Researcher: The target is a DUF4468 domain-containing protein from Flavobacterium magnum: MNFSCSPVKQIEKKISTIDKQIKNKPFRMSFNFDDQLETKMFENENGITKMNIEVMFHRPFVIGKFQIYFENDISFFIAEKVEGDYTANSNDKKYHVSEDNKIYINNWETFDVKVVGSDRSYLDKTGYMKLIDNALKDITESEKK

The starting design is a 67-residue minibinder: MDRIKAILTSEQANQFVAMLIENGFRGILLNVPFPADGTADVTVIGKEDILREIMELSGYDFKLELN

Predicted starting complex, target first:
Amino acid sequence: MNFSCSPVKQIEKKISTIDKQIKNKPFRMSFNFDDQLETKMFENENGITKMNIEVMFHRPFVIGKFQIYFENDISFFIAEKVEGDYTANSNDKKYHVSEDNKIYINNWETFDVKVVGSDRSYLDKTGYMKLIDNALKDITESEKK
Amino acid sequence: MDRIKAILTSEQANQFVAMLIENGFRGILLNVPFPADGTADVTVIGKEDILREIMELSGYDFKLELN
Repeated sequence: MNFSCSPVKQIEKKISTIDKQIKNKPFRMSFNFDDQLETKMFENENGITKMNIEVMFHRPFVIGKFQIYFENDISFFIAEKVEGDYTANSNDKKYHVSEDNKIYINNWETFDVKVVGSDRSYLDKTGYMKLIDNALKDITESEKK
Repeated sequence: MDRIKAILTSEQANQFVAMLIENGFRGILLNVPFPADGTADVTVIGKEDILREIMELSGYDFKLELN
């Protein structure tokens, strides 16, 4: 038998392994009330394995919920759900957002991804980098002594 | 920025977070680690006047650390 797992199946096995490892395990949490950014961060001896991030993007509100999985501190998968209503500043029109995407990341540096759900991910690479960086800053700042 | 800290149960920590959200607090950063033993070392970072208001509203035995 000379079959190998597809990249998607390999990523899904990593997700399952991490979810099993972190089940009922301690985690680090912060909530930034000005940004309305909630972060739950899970780690092992090799670094960060998962972040659960919830954030408000727009008024009156659009809520994004992100599960970001890491291997060797590099993201390889993002599950995102983005839901709500907002009024666009440019024309005062009301819009509804409803997205449920799985983002399989073959190469983070080039942002070579496969998206299951919408035609593209809700954020671009820079958007995800900023989200992760803000979450890490909140965790580290909240734990300073 | 100053800090208040308390050791709470997981249930108390969840109720405390809900109270902060319900009261619409701004200008604070909350840390609530959830260790396996069912307790949480809760830290709130913010300006002294806001932290003292939170201390009074919560009724928990928070200790104030001035920076």

Where do they meet?

Modeller: The binder's second strand and the loop before it pair with the target's backbone from F27 to F33. The binder's first helix covers target F33, and its second and third strands reach the target helix around S142. Every structure and binding effect here is a computational prediction, not a measurement. Each mutant is built on and compared with the template, the best design so far.

Researcher: Binder I28, in that loop, shares a backbone hydrogen bond with target F33 and packs against it. Does I28F improve binding, or is it a liability?

Modeller: It's a predicted liability. No reliable pose emerges, perhaps because a rigid ring crowds the backbone pairing.

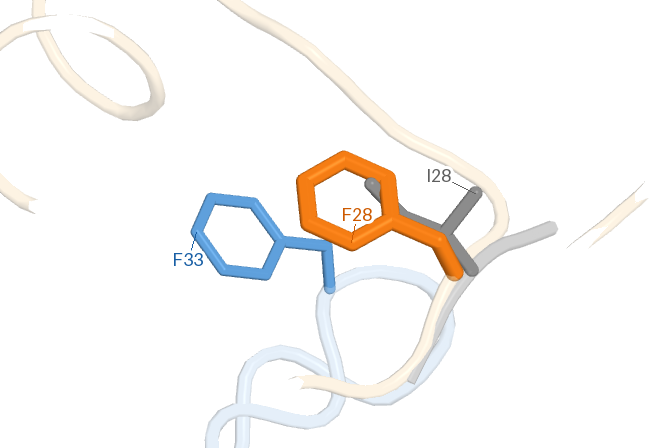
Binder change I28F beside target F33, with the old side chain gray, the new one orange and target residues blue. Here and below, any dashes link polar atoms that lie close in one sampled model; some don't hold up in repeat predictions, and the text doesn't count them.

Researcher: Binder I21, in the first helix, rests on target F33, and I45, in the third strand, on target S142. Do I21K and I45F together loosen the hold?

Modeller: No, the predicted hold becomes far firmer, and this is the new template. K21 lies against target F31 and F33 and forms a salt bridge with target E38, while F45 covers target E141 and S142. The pose shifts, costing some contacts from binder R3, L29 and N31. Lysine plausibly suits aromatic rings with an acid nearby, having a greasy stem and a charged tip, but the two changes share the credit.

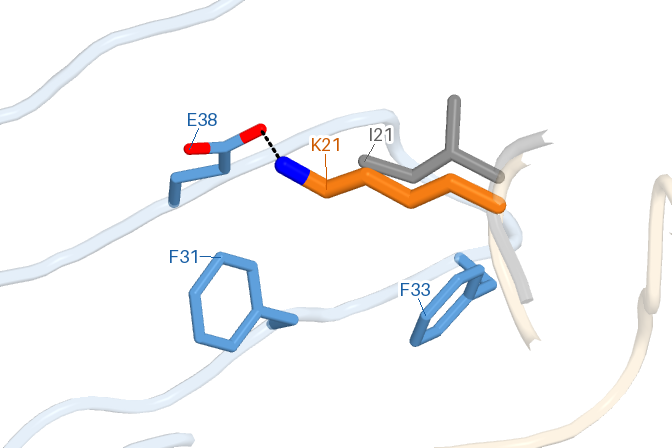
Binder change I21K with target F31, F33 and E38.

Researcher: Binder V17, in the same helix, has no consistent target contact. Does V17L retain, exceed or fall short of the template's binding?

Modeller: It far exceeds it in the prediction and becomes the template. L17 reaches target M29 and F31, although K21 leaves target F33. The extra carbon probably spans a gap to this hydrophobic patch, and leucine also suits helices better than valine.

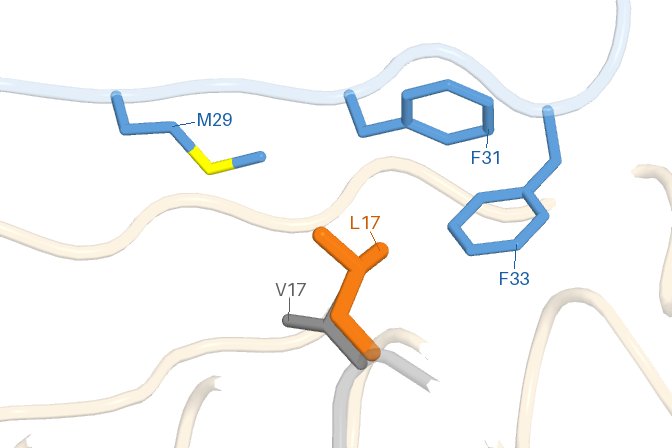
Binder change V17L with target M29, F31 and F33.

Researcher: Binder V32, in the second strand, pairs backbones with target M29 and packs against it. Is binding enhanced by V32Q?

Modeller: No, predicted binding is greatly diminished. The binder sits differently, with Q32 only grazing target P26. A polar amide is probably a poor substitute for a strand-favoring, nonpolar side chain beside methionine.

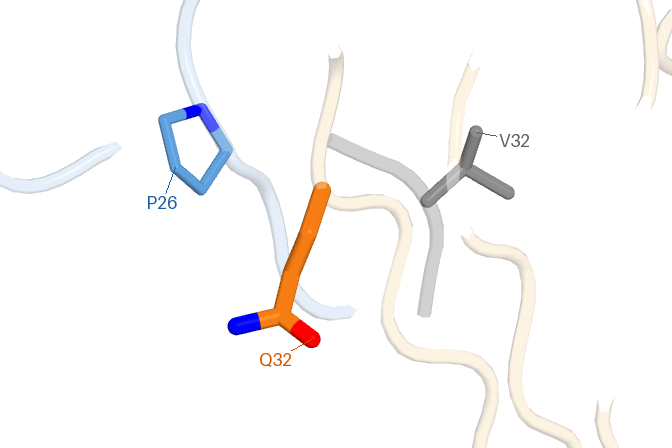
Binder change V32Q near target P26, with the old binder overlaid on the mutant's pose.

Researcher: Binder L20, in the first helix, leans on target F33. Is L20Y an improvement or a liability?

Modeller: A large predicted liability, leaving no dependable pose. The space beside target F33 may be too snug for tyrosine.

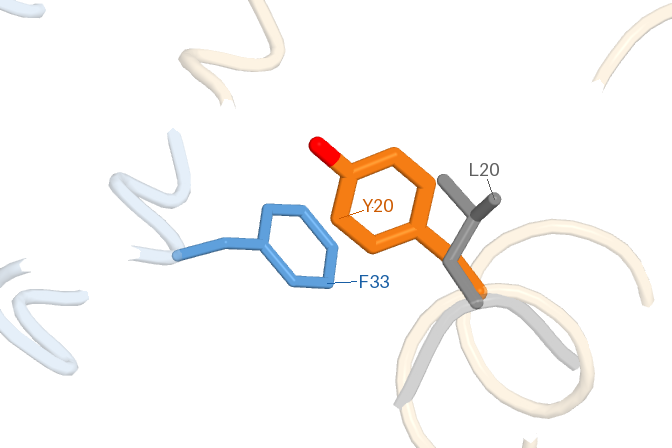
Binder change L20Y beside target F33, overlaid on the template's pose.

Researcher: Binder F34 pairs backbones with target F27 and packs against target F27 and M29. In the following loop, binder A36 touches target P26. Do F34L and A36M reduce the hold?

Modeller: Yes, the predicted hold is reduced. The pose changes, and neither new residue keeps a stable contact. Losing the ring may loosen this end of the strand, but this mutant can't separate the two changes.

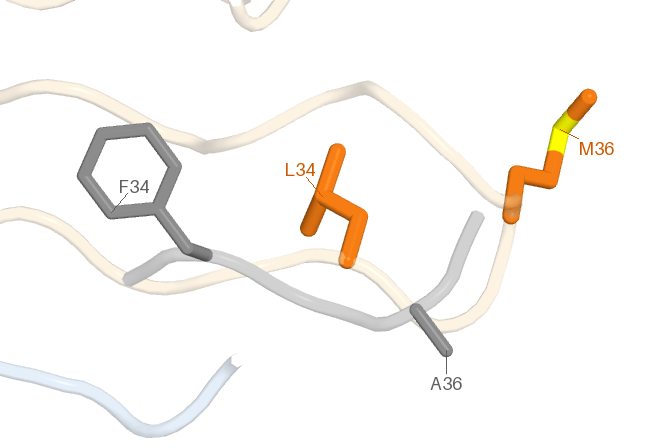
Binder changes F34L and A36M, with the old binder overlaid on the mutant's pose and no target residue near enough to draw.

Researcher: Binder N31, in the second strand, hydrogen-bonds to the backbone of target D138. How does N31K compare with the template?

Modeller: Its computed binding falls far short. In a different pose, K31 pairs with and packs against target F27. Asparagine's short amide probably fits against the target helix in a way that long, charged lysine can't.

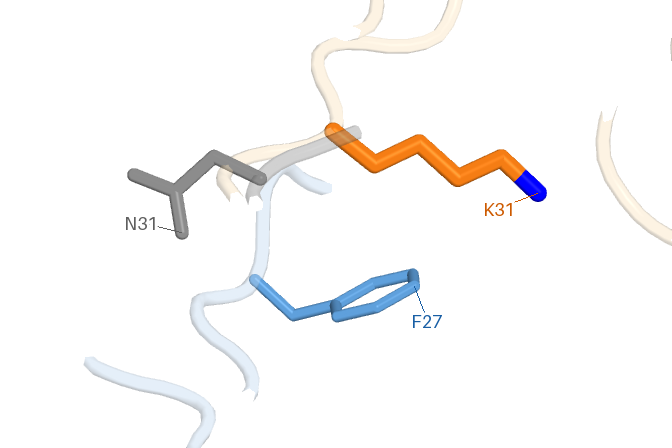
Binder change N31K with target F27, with the old binder overlaid on the mutant's pose.

Researcher: Binder R26, in the loop, only brushes target F33 and D34 in this template. Does R26F enhance binding?

Modeller: No, predicted binding is essentially unaltered, so R26 stays. Phenylalanine brushes the same residues, suggesting that this position contributes little.

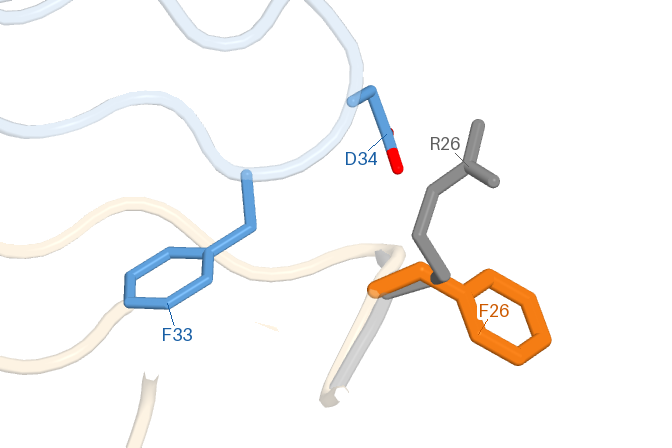
Binder change R26F with target F33 and D34.

Researcher: Binder K21 lies on target F31 and forms a salt bridge with target E38. Does K21R help or hurt?

Modeller: It's predicted to hurt. R21 keeps the contact with target F31 but loses the salt bridge. Positive charge alone seems insufficient, and lysine's reach and compact tip may matter.

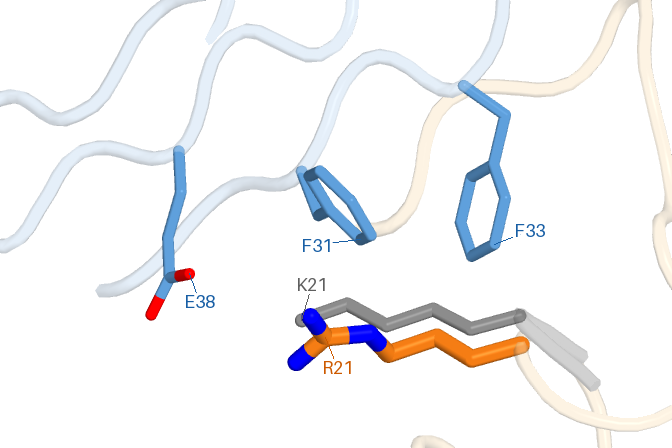
Binder change K21R with target F31, F33 and E38.

Researcher: Take that same K21, along with binder N31 and its bond to target D138. Do K21Y and N31M weaken the hold?

Modeller: Yes, the modelled hold is much weaker, with no trustworthy pose. Tyrosine can't form the salt bridge and methionine lacks the hydrogen-bonding amide, so either could be responsible.

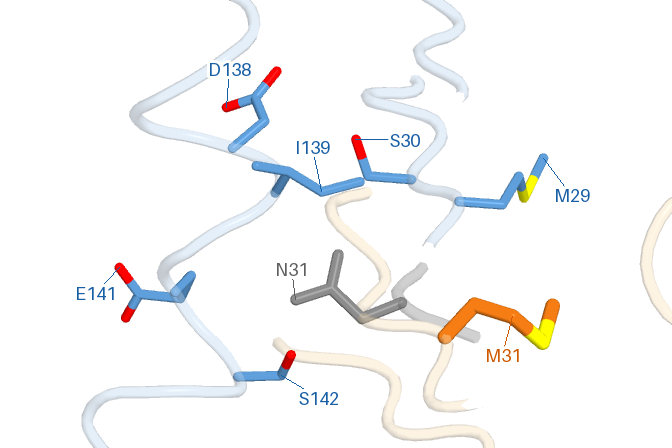
Binder change N31M near target M29, S30, D138 and S142, overlaid on the template's pose.

Researcher: Back to binder L20, against target F33. Does L20I retain, exceed or fall short of the template's binding?

Modeller: It falls far short in the prediction. I20 still touches target F33, and binder K21 and L30 gain contacts, but L17 loses target M29 and F45 loses target E141. Branching nearer the backbone may disturb how the helix sits, though the contacts don't explain so large a drop.

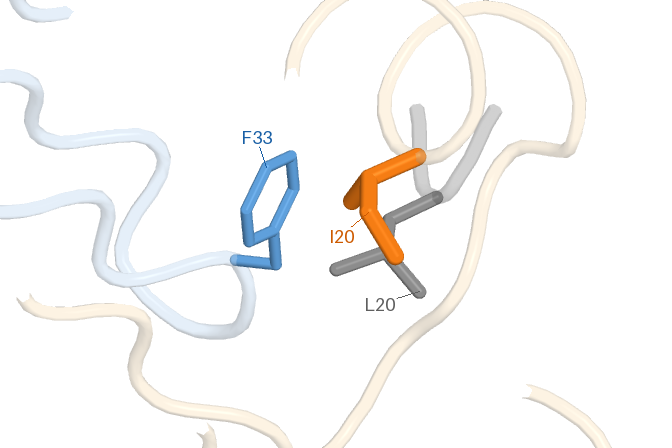
Binder change L20I beside target F33.

Researcher: Binder I28 and F34 pair with and pack against target F33 and F27, respectively, and F34 also touches target M29. Is binding enhanced by I28V with F34Y?

Modeller: No, computed binding is about the same, and the template stays. The pose is different, though: V28 lies against target S30 and S142, and Y34 has no lasting contact. So this doesn't show that either change fits the template's arrangement.

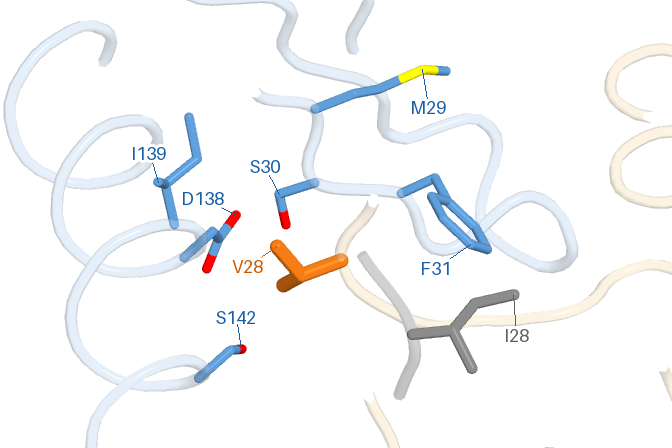
Binder change I28V near target S30, F31 and S142, with the old binder overlaid on the mutant's pose.

Researcher: Binder F45 covers target E141 and S142. Is F45L a gain or a liability?

Modeller: Neither; it's predicted to be neutral, and F45 is kept. Leucine covers the same residues, while binder R3 gains contacts with target S142 and K144. An aromatic ring appears unnecessary here.

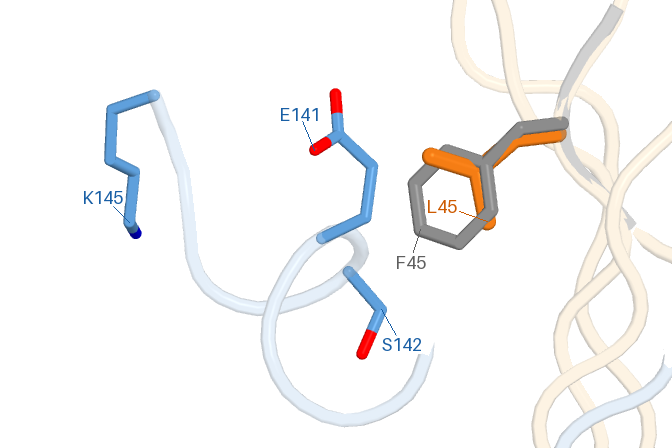
Binder change F45L with target E141, S142 and K145.

Researcher: Binder L20 touches target F33, and K21 touches target F31 and E38. Do L20A and K21E reduce the hold?

Modeller: Yes, sharply, in the prediction, and no credible pose is found. Alanine probably leaves a gap, while glutamate would face a like charge at target E38. Their separate effects are unknown.

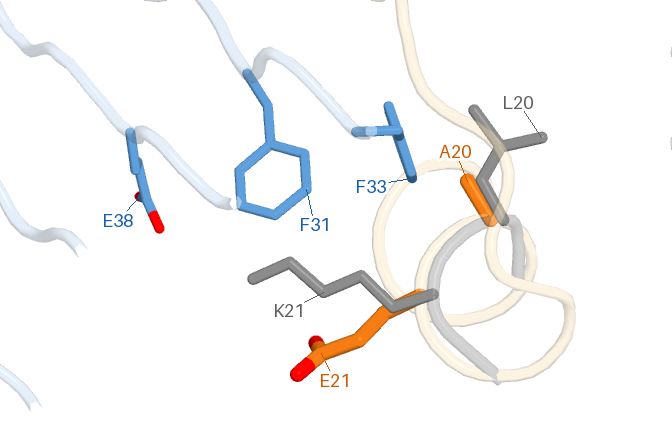
Binder changes L20A and K21E with target F31, F33 and E38, overlaid on the template's pose.

Researcher: How does K21Y alone compare with the template, where lysine meets target F31 and E38?

Modeller: Its predicted binding falls far short, again without a reliable pose. A bulky, uncharged ring seems unable to do lysine's job. This change is enough to account for the earlier result with N31M, whose own effect remains unknown.

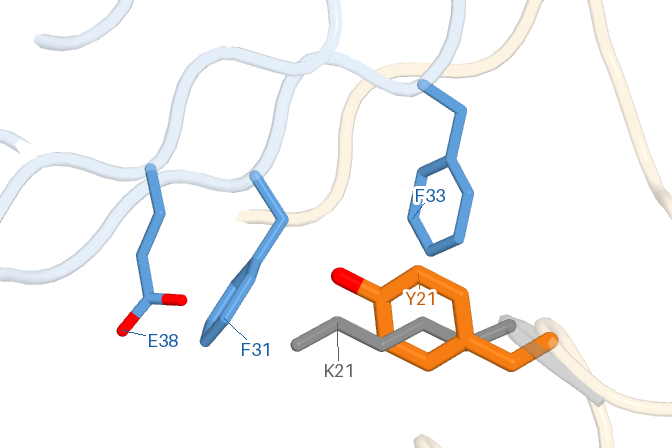
Binder change K21Y with target F31, F33 and E38.

Researcher: And binder F34, against target F27 and M29: does F34L alone enhance binding?

Modeller: No, predicted binding is diminished, even without A36M. The pose changes and L34 has no consistent contact. Tyrosine also lost contact here, albeit alongside I28V, so phenylalanine may be what anchors this arrangement.

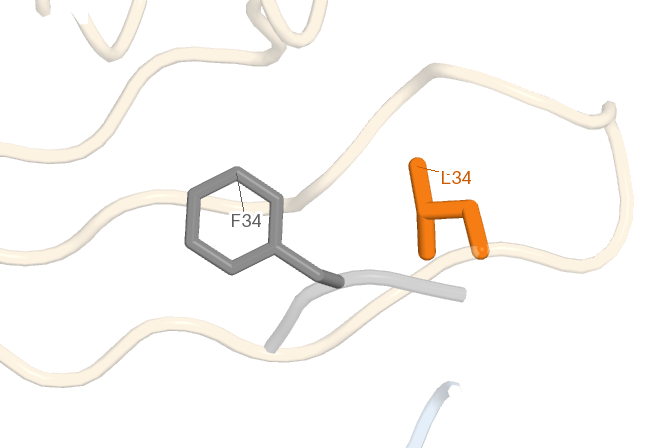
Binder change F34L, with the old binder overlaid on the mutant's pose and no target residue near enough to draw.

Researcher: Binder P33, in the second strand, just skims target F27 and R28. Does P33T improve binding, or is it a liability?

Modeller: It improves predicted binding and becomes the template. T33 packs against target R28, and binder A36 gains target K25. Threonine favors strands and restores the backbone NH that proline lacks, which probably steadies this stretch.

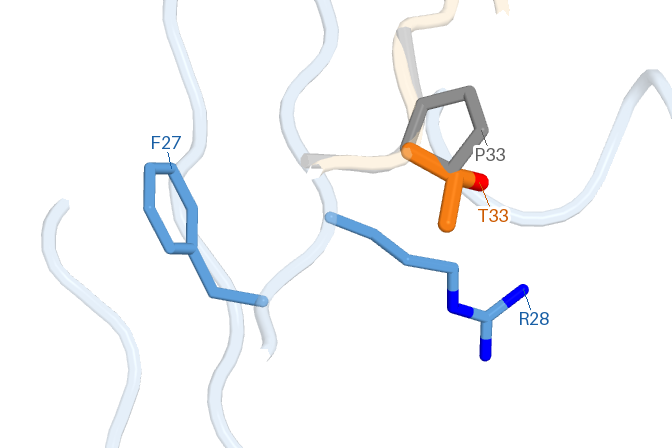
Binder change P33T with target F27 and R28.

Researcher: Which design is best overall, and what does this target want?

Modeller: The one carrying V17L, I21K, P33T and I45F, predicted to bind far better than the start: MDRIKAILTSEQANQFLAMLKENGFRGILLNVTFPADGTADVTVFGKEDILREIMELSGYDFKLELN

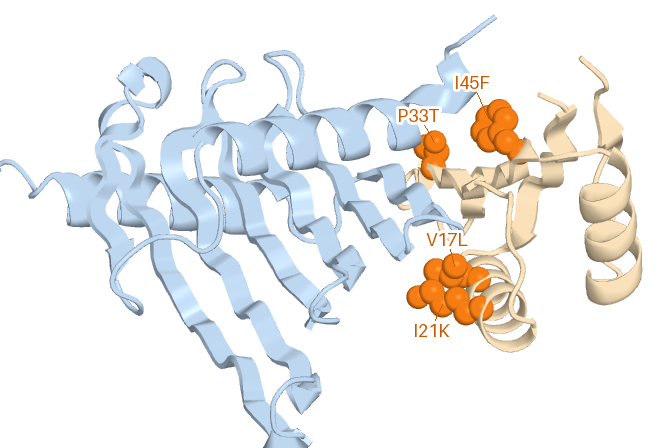
The final complex, with the target pale blue, the binder pale orange and side chains that differ from the start as orange spheres.

The predictions favor a binder whose I28, L30, V32 and F34 pair backbones with target F33, F31, M29 and F27. Along that stretch they favor isoleucine at 28, nonpolar valine at 32, threonine over proline at 33 and phenylalanine at 34, with asparagine at 31 hydrogen-bonding to the target helix.

From the binder's helix, they favor leucines at 17 and 20 against target F31 and F33, and lysine at 21 reaching target E38. Position 45 takes phenylalanine or leucine, and 26 takes arginine or phenylalanine. They disfavor tyrosine or isoleucine at 20, arginine or tyrosine at 21, phenylalanine at 28, lysine at 31, glutamine at 32 and leucine at 34.